# Side-chain swaps in a minibinder against ribosomal protein uL23

A glutamate near the C-terminus, flanked by another glutamate and a phenylalanine, placed a negative charge beside a hydrophobic patch on the target, large ribosomal subunit protein uL23 from Acetivibrio thermocellus.

Target sequence: MRPAEDIIKRPYITEKSNAEIANGKYTFIVDAKATKTEIRQAVEKLFQVKVLKVNTVNYKGKRKRLGVHEGFRPDWKKAIVKIDTEPKPVTYLTEGGKTATTTKKYKTSIEEFGAAQ

Starting minibinder, 91 residues: SGGGKGKKEKEEEKEEKKEEEKQAKMDKVLKRIARNTEKYLYLMKEIKRMRREGEGSKRELRRLERRVDEDFARKWAKNIKELVRINRMYQ

Folding the sequences together gives this model.
């Protein structure tokens, strides 16, 4: 199985994609050959969130001119990842005999997108 | 020891400590990623302001923007590798 650093390349942060964070959607640039399953597993493992949905958009690489030298930009893929932002609380008994409530093991946001502004 | 913690309970505590240790290491890296992203966003916002207000040439701002973006991408990739390394350490 491919490691997550080969799947998740970088965040895709624009005014539009940043606005979608309010809807629990986070956009990544991912490997062009990454499957939705690989993306879901990588995001959950790296950021400790519950992924509800993954949508992808494929982009073809283009030839790039560099003076007398020509290069190619590789194909890439944009992944729009919807996470669960409202997990249900879980009530459990502590060792002290008191009840406690925890909201979940999963985070409800990916602060690594700079959620503060 | 009939009054003490059972073998199963002690094993569960040991696994909980390992998970806490893993989480602490993950959180340290995740916090660094978040700080790097906030700095990136601040710098990109400043470049946008400079463009709007005519500070600096278009060529200089484009060069600065590229440098900020490339530095962010490099740090992101490095930190993602570290997260993967931590996850493998505690498999």
């Amino acid at each position: 199985m491919r490691p997550a650093e080969d799947i998740i390349k970088r965040p895709y942060i624009t005014e539009k994609s940043n606005a979608e964070i309010a809807n629990g959607k986070y956009t990544f640039i991912v490997d062009a050959k990454a499957t939705k399953t690989e993306i879901r597993q990588a995001v959950e493992k790296l950021f400790q969130v519950k992924v509800l949905k993954v949508n992808t958009v494929n982009y073809k690489g283009k030839r790039k001119r560099l003076g007398v030298h020509e290069g190619f930009r590789p194909d890439w893929k944009k992944a729009i990842v919807k996470i669960d932002t409202e997990p249900k609380p879980v009530t459990y008994l502590t060792e002290g005999g008191k009840t406690a409530t925890t909201t979940k093991k999963y985070k409800t946001s990916i602060e690594e997108f700079g959620a503060a502004q | 020891s009939g009054g003490g913690k059972g073998k199963k309970e002690k094993e569960e505590e040991k696994e909980e400590k390992k998970e806490e240790e893993k989480q602490a290491k993950m959180d340290k890296v995740l916090k660094r990623i978040a700080r790097n992203t906030e700095k990136y966003l601040y710098l990109m916002k400043e470049i946008k302001r400079m463009r709007r207000e005519g500070e600096g040439s278009k060529r200089e701002l484009r060069r600065l923007e590229r440098r900020v973006d490339e530095d962010f991408a490099r740090k992101w990739a490095k930190n993602i590798k570290e997260l993967v390394r931590i996850n493998r350490m505690y498999q």

The binder's first helix laid Leu30, Ile33 and Thr37 against that glutamate, Glu112. From its second helix, Trp76 rested on target Arg10, Pro11, Phe28 and Phe47. Every structure and outcome here came from computation rather than measurement. Each variant was built on and compared with the incumbent, the best design up to that point.

## Thr37His/Gln91Glu

Thr37His/Gln91Glu was predicted to impair binding severely. Histidine kept threonine's hydrogen bond to the target's Glu112 backbone but touched target Pro11 in place of Gly114. The binder's terminal Glu91 gained a salt bridge to target Lys45. The bulkier ring may have fitted poorly, though neither swap was tested alone.

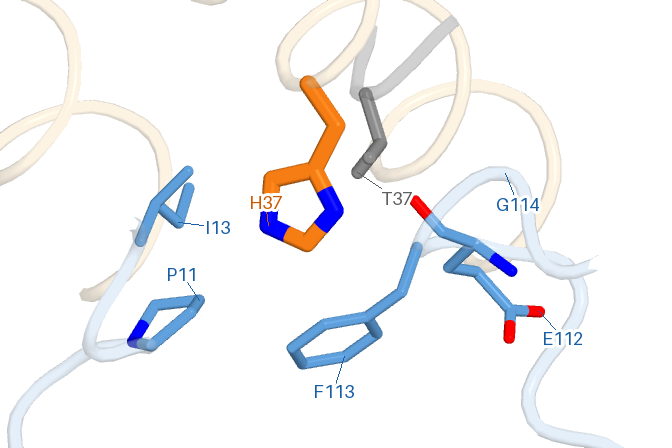
Thr37His, with the old side chain gray, the new one orange, and target residues including Pro11, Glu112 and Gly114 blue. Each close-up shows one of several predicted models, with close polar atoms joined by dashes; the text goes by what most predictions agree on, which may be fewer bonds.

## Leu41Thr/Gln91Glu

Leu41Thr/Gln91Glu left predicted binding essentially unchanged and was not kept. Leucine in the first helix had rested on target Ile13, which the shorter threonine only grazed, while binder Tyr40 gained contact there, perhaps compensating. This time Glu91 found no lasting partner.

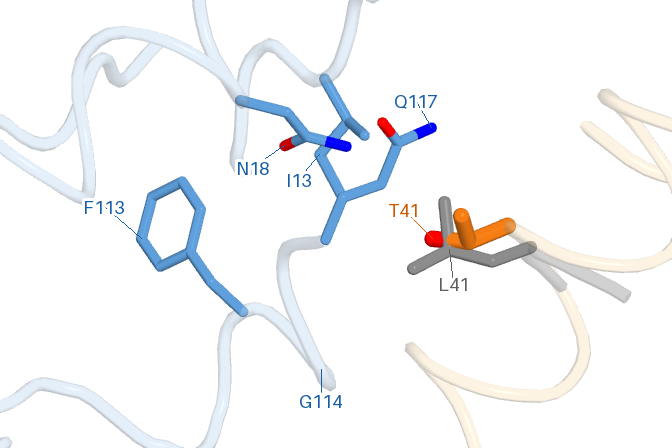
Leu41Thr beside target Ile13, Asn18 and Phe113.

## Leu30Lys/Ile33Lys

The calculation strongly disfavored Leu30Lys/Ile33Lys. Lys33 formed a salt bridge with target Glu112, but Lys30 gave up leucine's contact with target Phe47 and sat near the target's Lys107. Lost hydrophobic packing and charge repulsion may have outweighed the new ion pair.

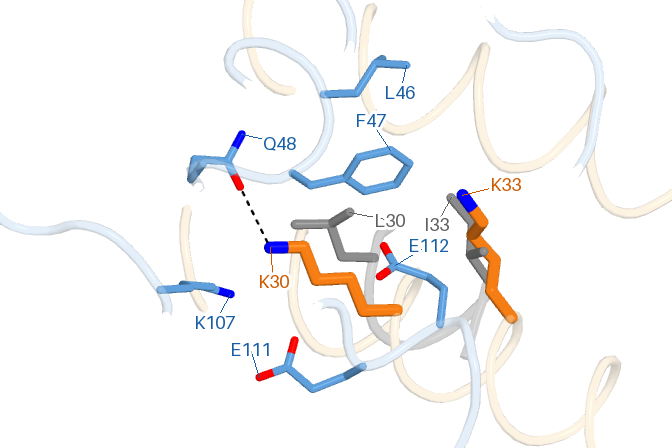
Leu30Lys/Ile33Lys among target Phe47, Lys107 and Glu112.

## Ile33Arg

Ile33Arg was a far poorer predicted binder. Isoleucine had lain against target Glu112, and with arginine the binder could not be placed reliably, leaving no contacts to interpret. A nearby acid evidently did not guarantee a welcome for positive charge.

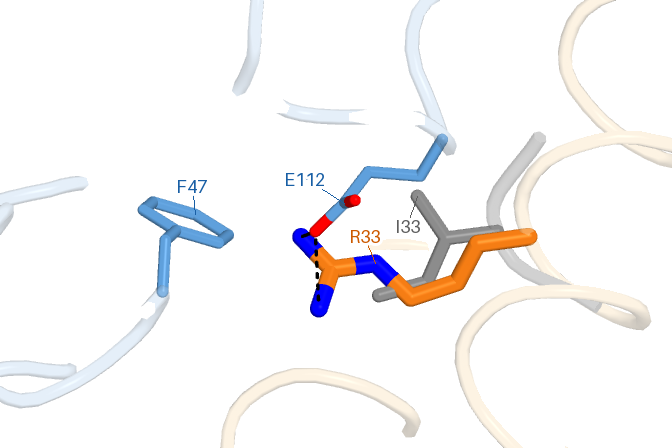
Ile33Arg near target Phe47 and Glu112, with the old binder superimposed on the new pose.

## Asp69Lys

Predicted binding was much weaker with Asp69Lys. The aspartate, in the second helix, had formed a salt bridge with target Arg10. The variant gave no dependable binding geometry, plausibly because charge reversal turned attraction into repulsion.

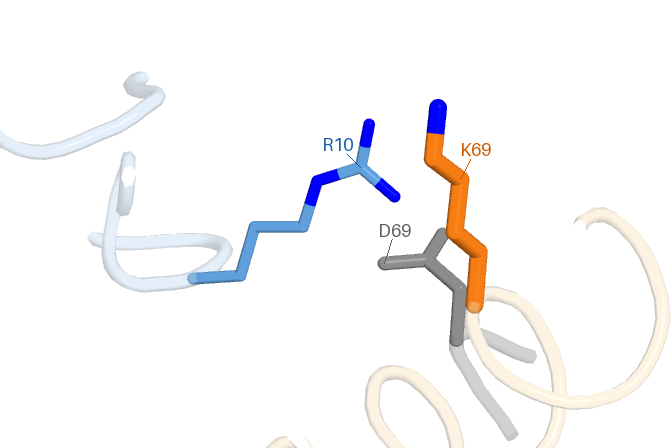
Asp69Lys with target Arg10.

## Glu38Gln/Ile80Val

Glu38Gln/Ile80Val was predicted to impair binding. In the first helix, glutamine only brushed target Gly114, where glutamate had packed. In the second, valine retained isoleucine's contacts with target Glu5 and Leu46. The salt bridge from binder Lys48 to target Glu15 also disappeared, so the cost may have been spread across the interface.

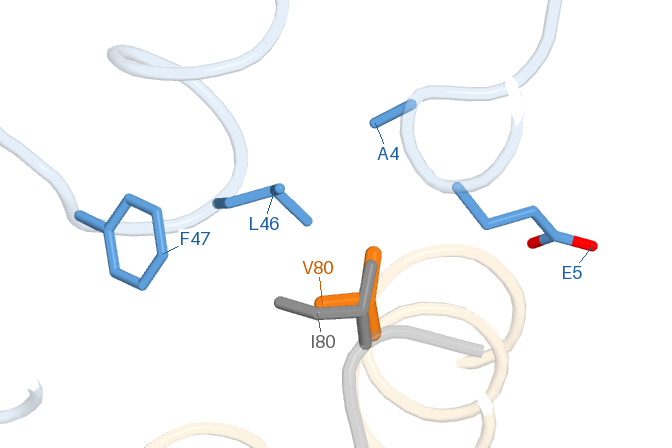
Ile80Val facing target Ala4, Glu5, Leu46 and Phe47.

## Trp76Tyr/Leu83Met

Trp76Tyr/Leu83Met was heavily disfavored by the calculation. Tryptophan had spanned the target surface from Arg10 to Phe47, and Leu83, farther along the second helix, had touched target Leu46. No trustworthy pose emerged. Tyrosine's smaller ring may have covered too little, although methionine could share the blame.

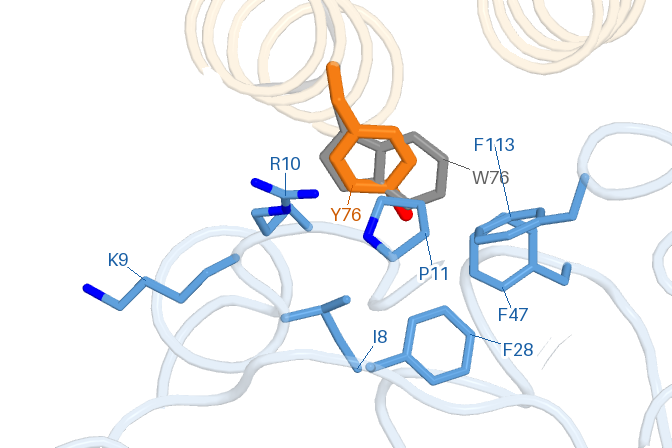
Trp76Tyr with target Arg10, Pro11, Phe28 and Phe47.

## Ile80Val

On its own, Ile80Val made predicted binding slightly weaker. Valine, one carbon smaller, still reached target Glu5 and Leu46, so the local contacts did not explain the dip. Elsewhere, binder Ile33 and Thr37 lost their packing against target Glu112. The starting design remained the incumbent.

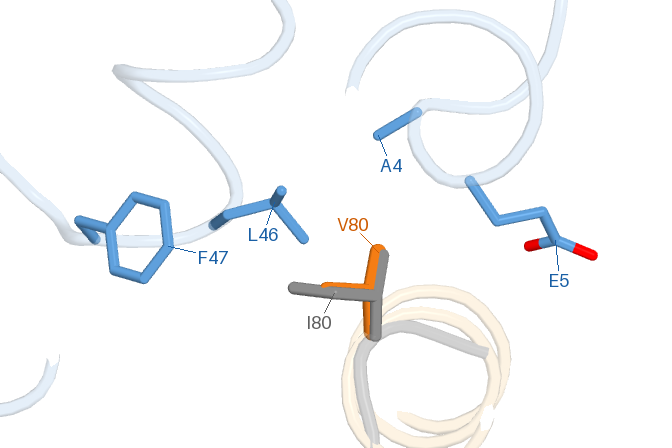
Ile80Val beside target Glu5, Leu46 and Phe47.

## Leu30Arg/Leu83Lys

Leu30Arg/Leu83Lys was predicted to improve binding and became the incumbent. The binder shifted, and Arg30 traded leucine's contacts with target Phe47 and Glu112 for a salt bridge to Glu111. Where Leu83 had simply touched target Leu46, Lys83 hydrogen-bonded to that residue's backbone and paired with target Glu112. Both long, basic side chains appeared to suit the adjacent glutamates, though their contributions were not separated.

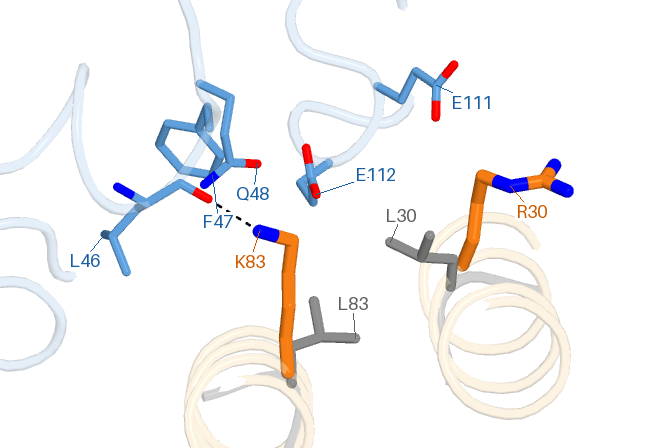
Leu30Arg/Leu83Lys near target Leu46, Glu111 and Glu112, with the old binder superimposed on the new pose.

## Leu41Lys/Ile80Val

Leu41Lys/Ile80Val made no appreciable difference to predicted binding, and the incumbent stayed. In the shifted pose Leu41 had only skimmed target Ile13. Lysine packed there and hydrogen-bonded to target Asn18 and the Phe113 backbone, while Val80 lost isoleucine's contacts with target Phe47 and Glu112. A small gain and a small loss may have cancelled.

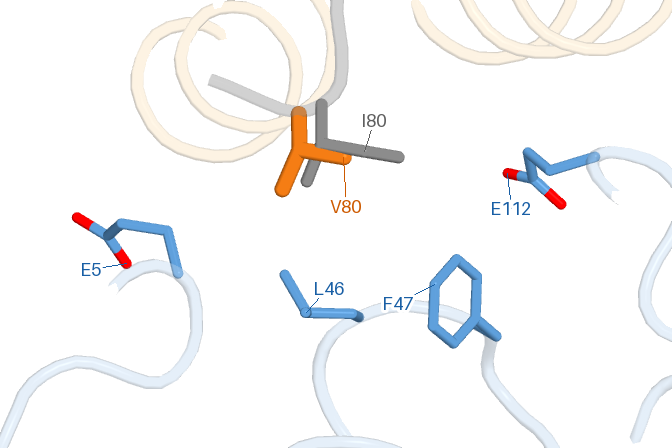
Ile80Val among target Glu5, Leu46, Phe47 and Glu112.

## Ile33Met

The calculation slightly favored Ile33Met, which was carried forward. Like isoleucine, methionine leaned on target Glu112, while binder Gln23 regained a hydrogen bond to target Gln48. A flexible, uncharged chain may have let the helix settle more comfortably.

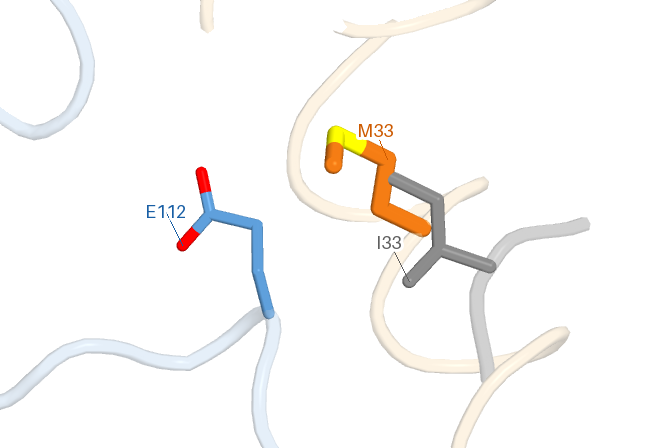
Ile33Met beside target Glu112.

## Leu41Lys/Asn87Ile

Leu41Lys/Asn87Ile was a slightly better predicted binder and took over as incumbent. Lysine preserved leucine's packing on target Ile13 and again added hydrogen bonds to Asn18 and the Phe113 backbone, as suits a hydrocarbon stem with a polar tip. Late in the second helix, Ile87 replaced a hydrogen bond to the target's Lys45 backbone with packing against that residue. Either swap could have supplied the gain.

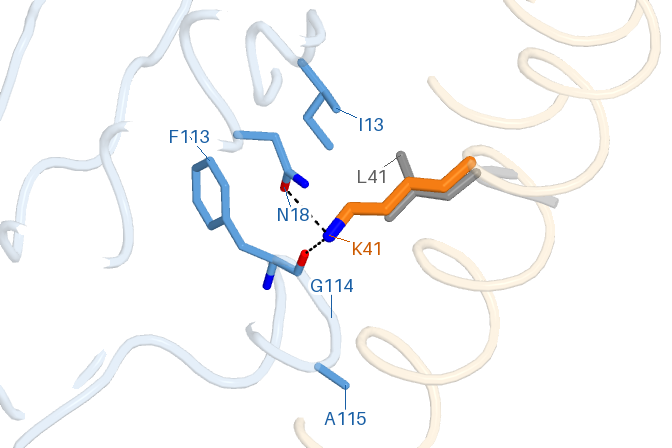
Leu41Lys with target Ile13, Asn18 and Phe113.

## Phe72Arg/Ile80Met

Predicted binding was weaker with Phe72Arg/Ile80Met. Phenylalanine in the second helix had rested on target Pro11. Arginine hydrogen-bonded to that proline's backbone instead, but brought positive charge near target Arg10, which lost its salt bridge to binder Asp69. Met80 exchanged target Glu5 for Ile8. Repulsion near Arg10 was a plausible cause, though not an isolated one.

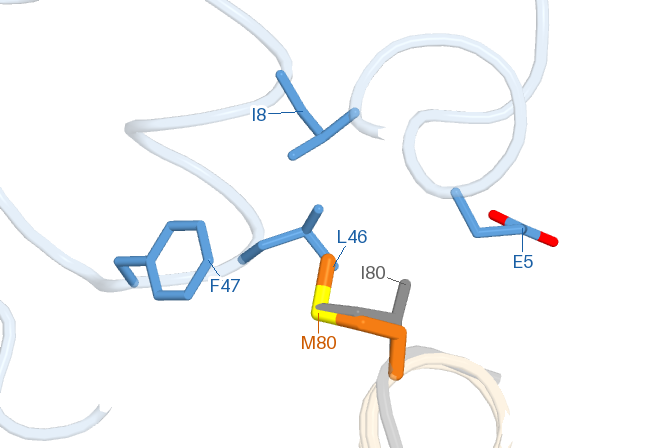
Ile80Met among target Glu5, Ile8, Leu46 and Phe47.

## Met33Asp/Lys83Ser

Met33Asp/Lys83Ser was predicted to impair binding greatly. Both replaced residues had contacted target Glu112, and the variant's placement was too uncertain to read. Aspartate probably set acid against acid, while serine lacked the reach and charge for lysine's salt bridge.

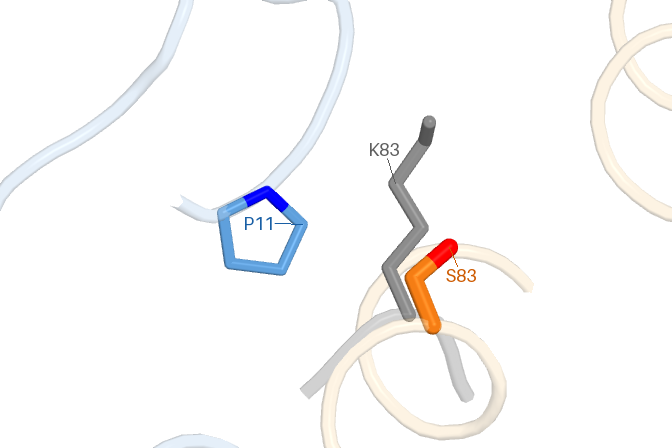
Lys83Ser with target Pro11, the old binder superimposed on the new pose.

## Lys83Leu/Ile87Asn

Lys83Leu/Ile87Asn, restoring two starting residues, left predicted binding about level and was not adopted. Leu83 made only glancing contact with target Leu46 and Glu112, and Asn87 lost isoleucine's hold on target Lys45. However, binder Arg30 took over the Leu46 backbone hydrogen bond and the Glu112 salt bridge, suggesting that it could stand in for Lys83.

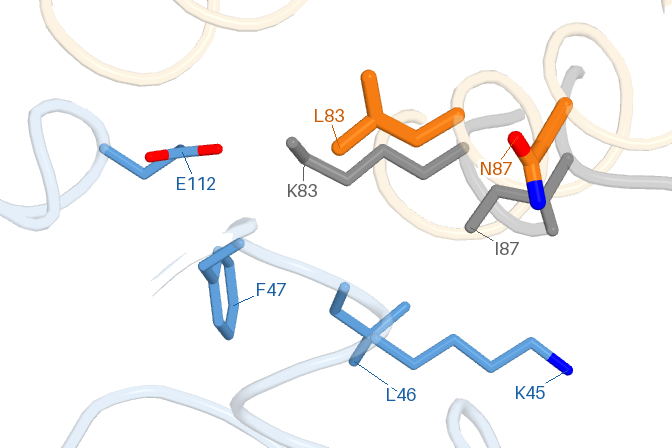
Lys83Leu/Ile87Asn beside target Lys45, Leu46, Phe47 and Glu112.

## What this target wants from a binder

The best design carried Leu30Arg/Ile33Met/Leu41Lys/Leu83Lys/Asn87Ile. Its predicted binding was far stronger than that of the start, and its interface was modelled with confidence.

Final sequence: SGGGKGKKEKEEEKEEKKEEEKQAKMDKVRKRMARNTEKYKYLMKEIKRMRREGEGSKRELRRLERRVDEDFARKWAKNIKEKVRIIRMYQ

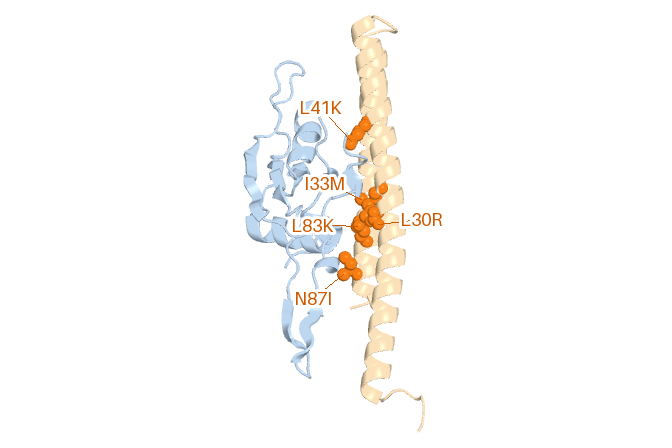
The final complex, with the target pale blue, the binder pale orange and side chains that differ from the start as orange spheres.

The predictions favored well-placed positive charge around target Glu111 and Glu112, supplied by binder Arg30 and Lys83 in apparently overlapping roles. At binder position 33 they preferred an uncharged methionine or isoleucine, and every variant with a charge there fared much worse. Lys41 and Ile87 together offered a small further gain.

Along the second helix, the calculations favored keeping acidic Asp69 opposite target Arg10, aromatic Phe72 and Trp76 over target Pro11, and hydrophobic Ile80 against target Leu46 and Phe47. They argued against positive charge near target Arg10 and, mildly, against shortening binder Ile80. The small, hydrogen-bonding Thr37 in the first helix also seemed worth preserving, although the case for it, like those for Phe72 and Trp76, rested on paired swaps.